# A nanobody against a DjlA N-terminal domain protein

The surface this nanobody covers is built from helices and adjoining loops, with hydrophobic side chains lying beside acidic ones. It belongs to a co-chaperone DjlA N-terminal domain-containing protein from Rhodobacterales. All structures and binding outcomes here come from computation, not measurement.

Target sequence: MIDALRSLFRPDAAPRSEVSADVAVAALLVDAARADDQYKPEERRAVVALLEHMFGLEHPEAELLCEKGEAAQAAAADIVRFTRVVKFAMEEDERIRLMEALWEIVLIDRDRDPEEDALLRRLAPLLAVSDHDSALGRQRVLARLAAG

Starting nanobody: QVQLVESGGGSVQAGGSLRLSCAASGKIDLRRLAGWFRQAPGKEREGVAALSAIASRIYYADSVKGRFTVSLDNAKNTVYLQMNSLKPEDTALYYCAAARSIFGKYPDPESYLYWGQGTQVTVSA

Modelled complex:
Amino acid sequence: MIDALRSLFRPDAAPRSEVSADVAVAALLVDAARADDQYKPEERRAVVALLEHMFGLEHPEAELLCEKGEAAQAAAADIVRFTRVVKFAMEEDERIRLMEALWEIVLIDRDRDPEEDALLRRLAPLLAVSDHDSALGRQRVLARLAAG
Amino acid sequence: QVQLVESGGGSVQAGGSLRLSCAASGKIDLRRLAGWFRQAPGKEREGVAALSAIASRIYYADSVKGRFTVSLDNAKNTVYLQMNSLKPEDTALYYCAAARSIFGKYPDPESYLYWGQGTQVTVSA
């Protein structure tokens, strides 16, 4: 039973209708940046920088991944396609790191829209990240912003 | 009791080919991040190739692009390095490495937790 479930996520037999985990991460970060119908250049730069850091990418590679995320986010009917990939393919610590990155995108904008906070409150359970771990991630972002 | 075991090293003339294998045992999941490093005598260990099947990402050092191919057989939990058009400067001890996270700098040894013992590749002129 467990082995049959694992075979659905084999790397050499990539899911036919699902995006890869790197594109799913990029699409979720882009979705957070687009949450208030504004996609500001500073938010896009933050998405690219987070992709550089998280995946150890050079800037051109992170730009390309961001573009793939933008296309995937724009084409999707809803975010469940991406959260499903994250939930089933990523370990808890990886999902917590992603949740923290999502908070970083939302908190970078001083004129923050309440709908961005609402998006992230809905995202945490979809990523199988506890409210506690999400709140800790948010606090870590706030601490970094205050220091710098 | 987790281990990475390399095989397939040996001696070959310049222009030849070799295929390295690295089988993982225990709880190591090579789909997350697996890579190949090499170290020639008197030089620092350098990243050669790496992949994360889960993240759908592949890294190659500039010196091996177009000649080397990294791949994964998930059923055998084995990562491979196909080395074509070998040059004397490819002579080194080749190490397999793995990590539990899909994040990190793929050519950076600090991104990896598990290491094999290495297999020698010698390319004669």

Numbering runs sequentially along each chain, not by an antibody scheme. Each round mutates the parent, the best design so far.

Initially, the binder's CDR1 reaches target Ala89, Glu91 and Glu94 through Arg32. In CDR2, Ile54 rests on target Ala89, and Arg57 on target Asp22, Phe55 and Leu57. In CDR3, Phe103 lies against target Met54, Phe55, Met90, Glu94 and Arg97.

## Round 1: Arg32Leu + Ser56Thr

This variant is predicted to be a weaker binder than the parent. Arg32 forms salt bridges with target Glu91 and Glu94 and hydrogen-bonds to the Ala89 backbone, which a leucine side chain cannot do. Ser56 only grazes target Ser20 and Asp22. Losing arginine is the likelier cause, but the variant has no reliable modelled pose to check.

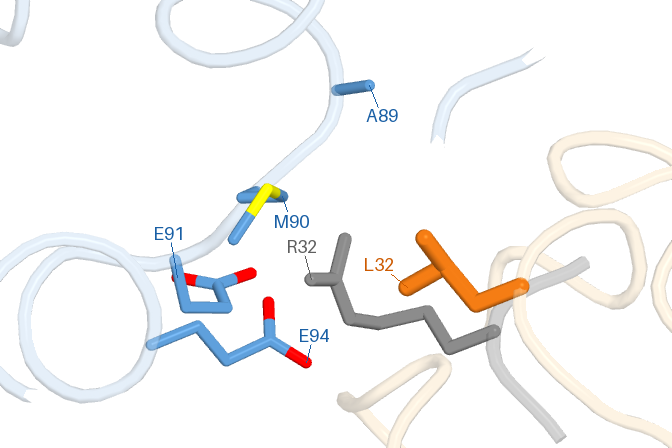
Arg32Leu near target Ala89, Met90, Glu91 and Glu94, with the old side chain gray, the new one orange and target residues blue. Each close-up shows one of several predicted models, with close polar atoms joined by dashes; the text counts only contacts that most of the models share.

## Round 2: Gly104Leu

Gly104Leu in CDR3 strengthens predicted binding and becomes the parent. Glycine's backbone hydrogen bonds to target Met54 and Gly56 give way to light leucine contact with Met54 and Phe55, and binder Lys105 leaves target Gly56. These contacts do not explain the gain.

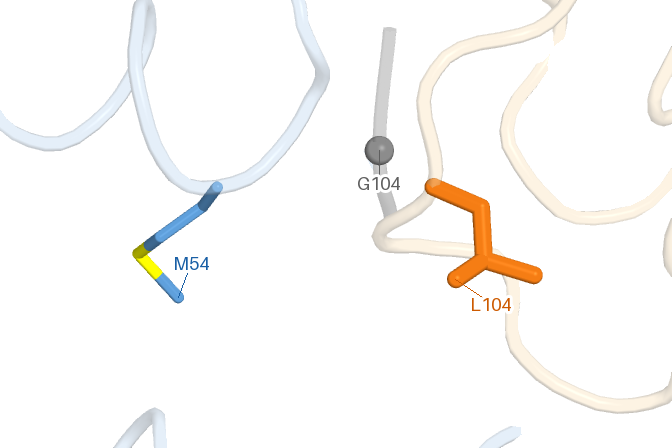
Gly104Leu beside target Met54.

## Round 3: Ile54Leu

Ile54Leu greatly weakens computed binding. In the parent, Ile54 sits against target Ala89 and shares a backbone hydrogen bond with Ala21. Leucine is similarly hydrophobic but branches farther from the backbone. Without a dependable pose, the reason for the loss is unclear.

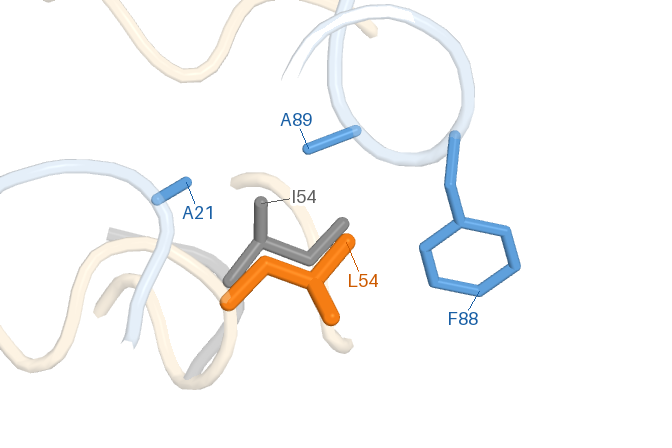
Ile54Leu near target Ala21, Phe88 and Ala89.

## Round 4: Ser101Ala

With Ser101Ala, the model expects much worse binding. Alanine lacks the hydroxyl with which Ser101 hydrogen-bonds to target Glu94. That bond may matter in this parent, though the variant cannot be placed with confidence.

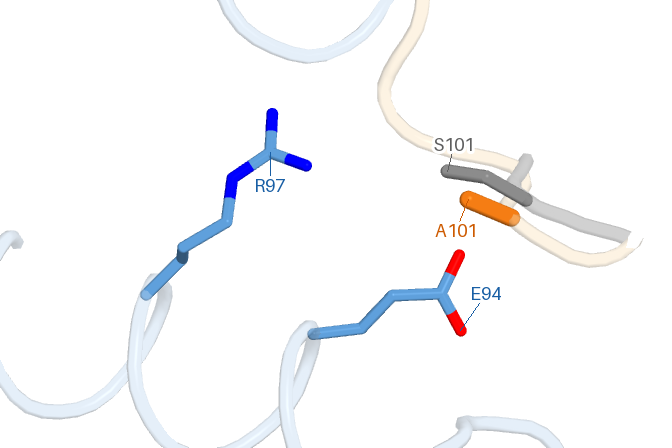
Ser101Ala near target Glu94 and Arg97.

## Round 5: Ser101Ala + Pro107Leu

Set against the parent, this pair is a far weaker predicted binder. The hydroxyl facing target Glu94 is gone again, and the pose is uncertain. Pro107 has no consistent target contact, and replacing it brings no rescue.

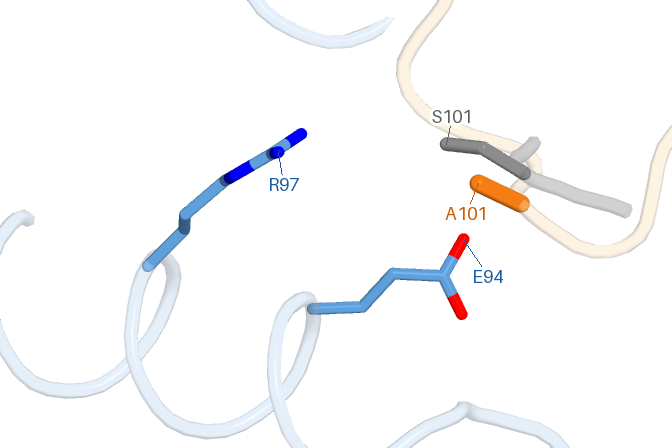
Ser101Ala with target Glu94 and Arg97.

## Round 6: Ile28Thr + Ile54Leu + Ser101Ala

These mutations sharply weaken modelled binding. Ile28, in CDR1, makes no lasting target contact. The other changes, facing target Ala89 and Glu94, each hurt alone, so this poorly defined complex says little about threonine.

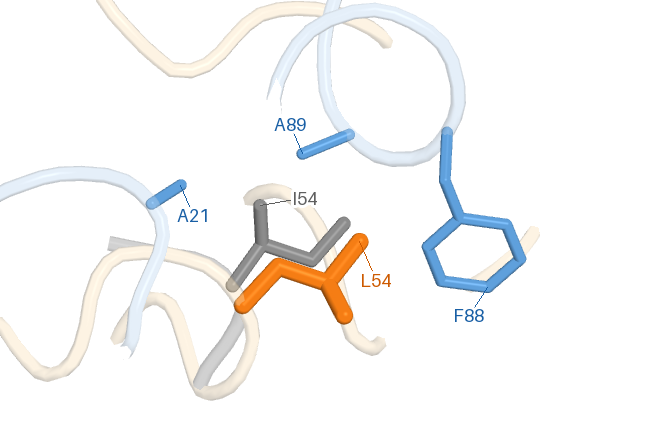
Ile54Leu with target Ala21, Phe88 and Ala89.

## Round 7: Ile54Leu + Ser101Ala

This combination also greatly weakens predicted binding. It reshapes the side chain on target Ala89 and removes the hydroxyl at Glu94, again leaving no trustworthy pose. Ile28Thr was therefore not needed for the previous loss.

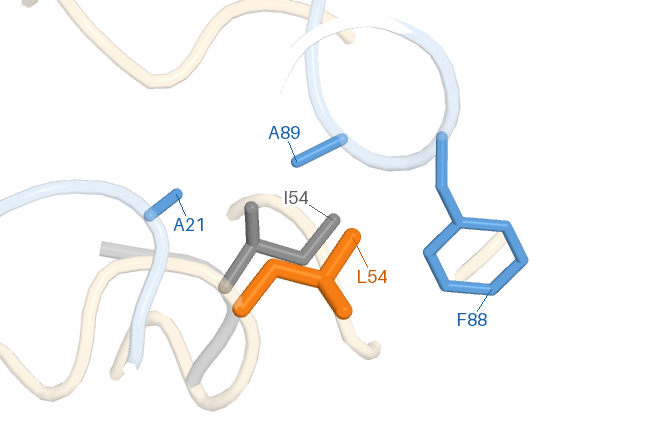
Ile54Leu beside target Ala21, Phe88 and Ala89.

## Round 8: Ala53Ser + Arg100Glu + Phe103Tyr

This variant is expected to bind much worse. Arg100 forms a salt bridge with target Glu91, which glutamate would probably repel. Tyrosine adds a hydroxyl to the ring lying among target Met54, Phe55 and Met90, while Ala53 has no regular contact. No convincing pose emerges, and the effects cannot be separated.

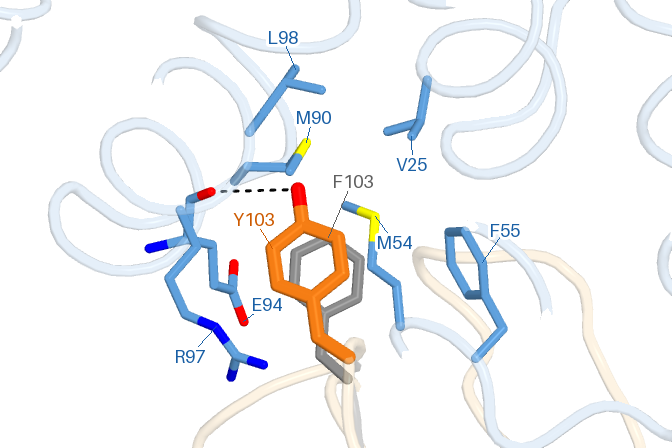
Phe103Tyr among target Val25, Met54, Phe55, Met90, Glu94, Arg97 and Leu98.

## Round 9: Ile54Leu + Ser101Ala + Leu104Gly

This variant is a stronger predicted binder and becomes the parent. Leu54 keeps the backbone bond to target Ala21 and contacts Phe88 as well as Ala89. Ala101 rests against target Glu94, and Gly104 regains its backbone bond to target Met54. Binder Arg31, Arg100 and Ile102 gain packing against target Phe88, Glu91 and Met90, respectively, while Arg32 loses its Glu94 salt bridge.

Only position 104 differs from round 7, so glycine is what makes the other mutations workable. Its flexibility may let CDR3 settle differently.

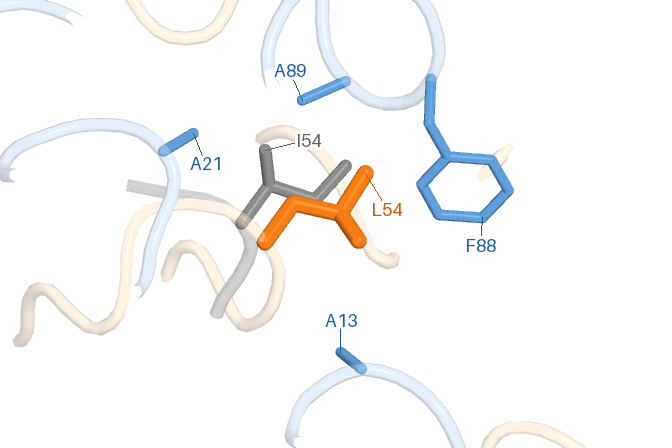
Ile54Leu near target Ala13, Ala21, Phe88 and Ala89.

## Round 10: Arg32Phe + Ala101His + Gly104Thr

Together these markedly weaken computed binding. Phe32 touches target Ala89 but loses arginine's hydrogen bond there and its Glu91 salt bridge. Thr104 gives up the backbone bond to target Met54, and binder Phe103 leaves Arg97. His101 gains a hydrogen bond to target Asp93, apparently too little compensation.

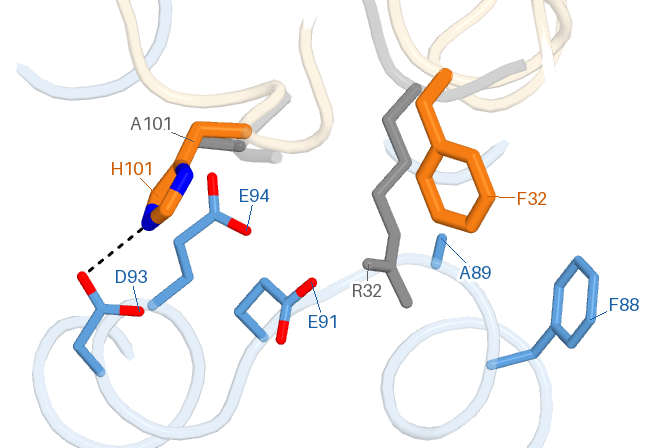
Arg32Phe and Ala101His near target Phe88, Ala89, Glu91, Asp93 and Glu94.

## Round 11: Ile102Pro

Ile102Pro weakens predicted binding substantially. Isoleucine nestles against target Phe55 and Met90 while its backbone hydrogen-bonds to Glu94. Proline has no amide hydrogen to donate and only brushes the surface. Binder Phe103 also loses its backbone bond to Glu94 and its Arg97 contact, suggesting a disturbed loop. Arg32 shifts its packing from target Glu91 to Ala89 and Met90.

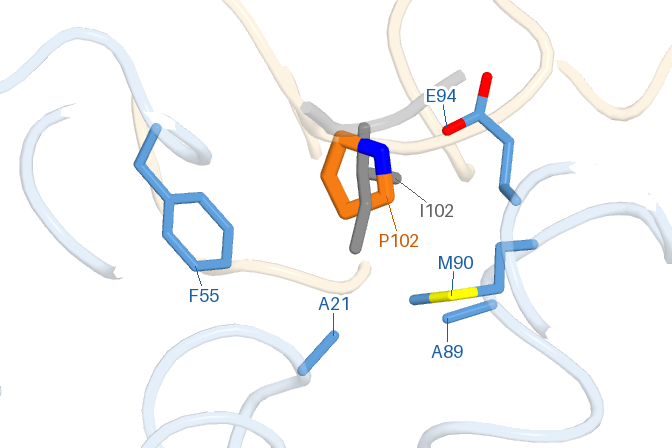
Ile102Pro among target Ala21, Phe55, Ala89, Met90 and Glu94.

## Round 12: Ala55Tyr + Arg57Leu + Ile102Lys

The model has this variant binding far worse, with no settled pose. Tyrosine adds bulk where Ala55 skims target Ser20, Ala21 and Asp22. Leucine cannot keep Arg57's salt bridge to Asp22, and lysine brings charge to where Ile102 meets target Phe55 and Met90. Any could contribute.

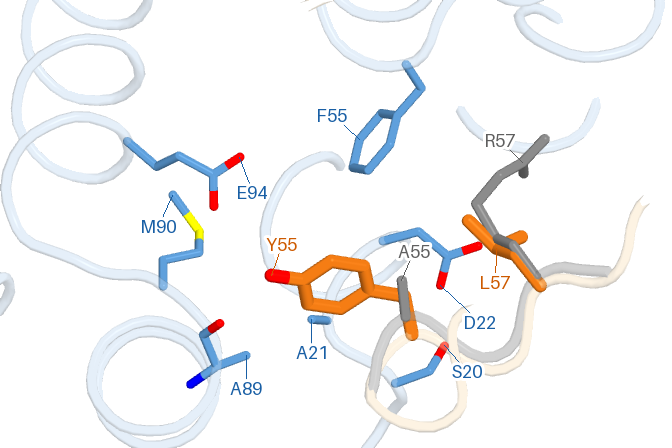
Ala55Tyr and Arg57Leu, laid onto the parent's pose, near target Ser20, Ala21, Asp22 and Phe55.

## Round 13: Ala34Val + Gly104Leu

This pair is a much weaker computed binder than the parent. Neither residue at binder position 34 steadily touches the target. Leu104 forfeits the backbone bond to target Met54, and Ile102 loses contact with target Phe55. Valine's share is unknown, but the result echoes round 7, where Leu104 also accompanies Leu54 and Ala101.

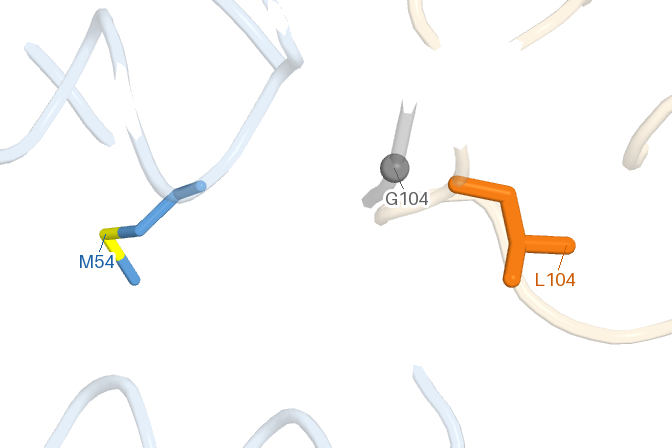
Gly104Leu next to target Met54.

## Round 14: Arg57Lys + Arg100Gly + Ile102Asp

These changes severely weaken predicted binding and leave the pose unresolved. Lysine keeps the charge facing target Asp22, but glycine removes the side chain lying on Glu91. Aspartate puts negative charge beside target Phe55, Met90 and Glu94, plausibly a poor fit for both hydrophobic and acidic neighbors.

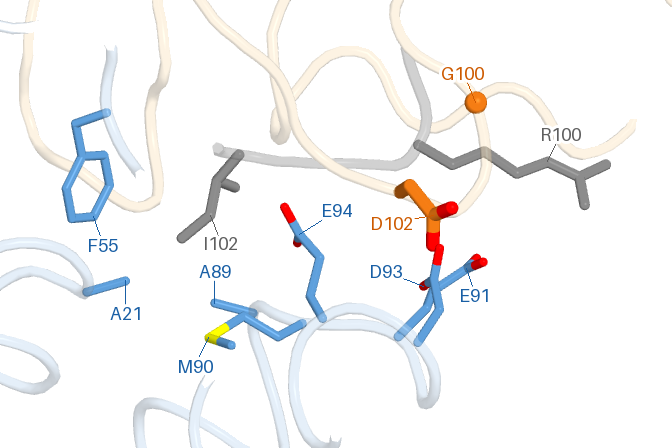
Ile102Asp and Arg100Gly, laid onto the parent's pose, near target Phe55, Met90, Glu91 and Glu94.

## Round 15: Ile28Thr + Leu54Phe

This pair strengthens modelled binding and becomes the parent. Phe54 retains the backbone bond to target Ala21 and the packing on Phe88 and Ala89, while Thr28, like isoleucine, makes no steady contact. The larger ring may cover this hydrophobic spot better, but neither mutation is isolated.

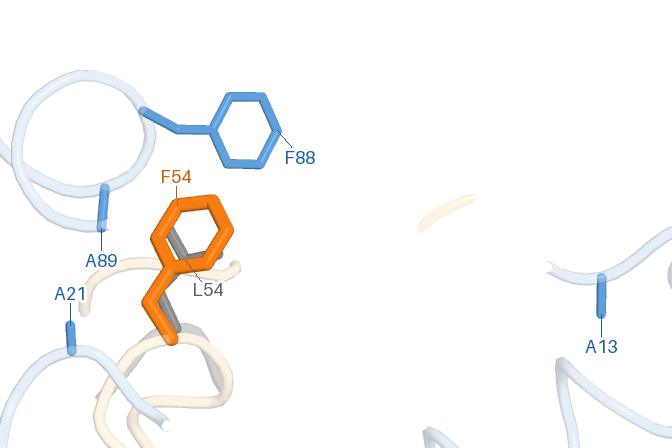
Leu54Phe near target Ala13, Ala21, Phe88 and Ala89.

## Round 16: Ala55Ser

With Ala55Ser, expected binding is much worse. Alanine lightly touches target Ser20, Ala21 and Asp22. Serine hydrogen-bonds to Asp22, as binder Ser56 now does too, but Phe103 loses target Val25. The new bonds may pull the binder into a poorer fit.

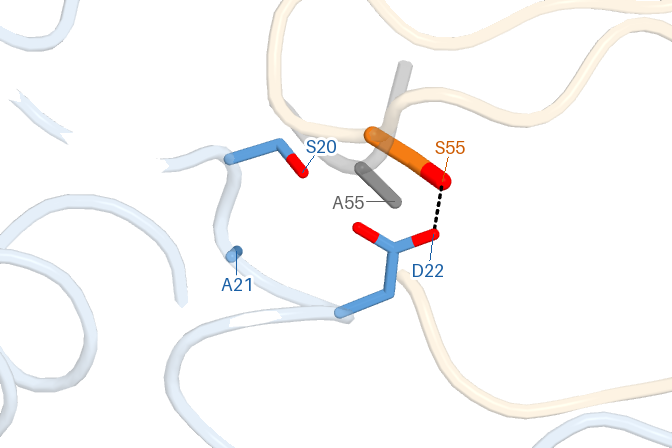
Ala55Ser beside target Ser20, Ala21 and Asp22.

## Round 17: Phe54Gln + Arg57Tyr + Arg100Gly

This variant is a far weaker predicted binder, with no reliable pose. Glutamine puts a polar group against target Phe88 and Ala89. Tyrosine replaces an arginine that lies against target Asp22 and hydrogen-bonds to the Phe55 backbone, and glycine removes Arg100's salt bridge to Glu91. Their individual costs are unknown.

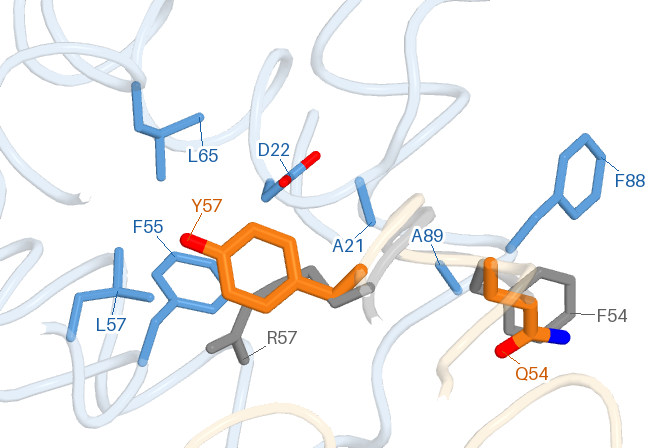
Phe54Gln and Arg57Tyr near target Ala21, Asp22, Phe55, Leu57, Phe88 and Ala89.

## The final design

The best design comes from round 15 and carries Ile28Thr + Ile54Phe + Ser101Ala relative to the start. It is predicted to bind far better than the starting nanobody, with a confidently modelled interface.

Final nanobody: QVQLVESGGGSVQAGGSLRLSCAASGKTDLRRLAGWFRQAPGKEREGVAALSAFASRIYYADSVKGRFTVSLDNAKNTVYLQMNSLKPEDTALYYCAAARAIFGKYPDPESYLYWGQGTQVTVSA

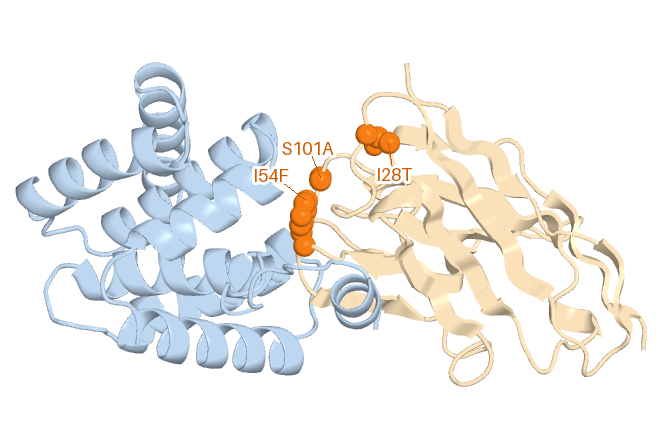
The final complex, with the target pale blue, the binder pale orange and side chains that differ from the start as orange spheres.

## What this target wants

The predictions favor hydrophobic side chains framed by arginines. Binder Phe54 covers target Phe88 and Ala89, while Ile102 and Phe103 cover target Phe55 and Met90, with Phe103 reaching Val25, Met54 and Arg97. Binder Arg32 and Arg100 pair with target Glu91, and Arg57 lies by Asp22. Every variant replacing one of these arginines scores worse, though always alongside other mutations.

Backbone bonds also carry the modelled interface: binder 54 to target Ala21, 102 and 103 to Glu94, and 104 to Met54. Small Ala101 works when paired with Gly104, while Leu104 helps only in the starting background.

The predictions argue against proline at binder 102 and serine at 55, and less directly against charge at 102, polar groups at 54 or 103, and acid at 100. An added hydrogen bond is no guarantee of improvement, and a mutation that hurts in one parent can belong to a better design in another.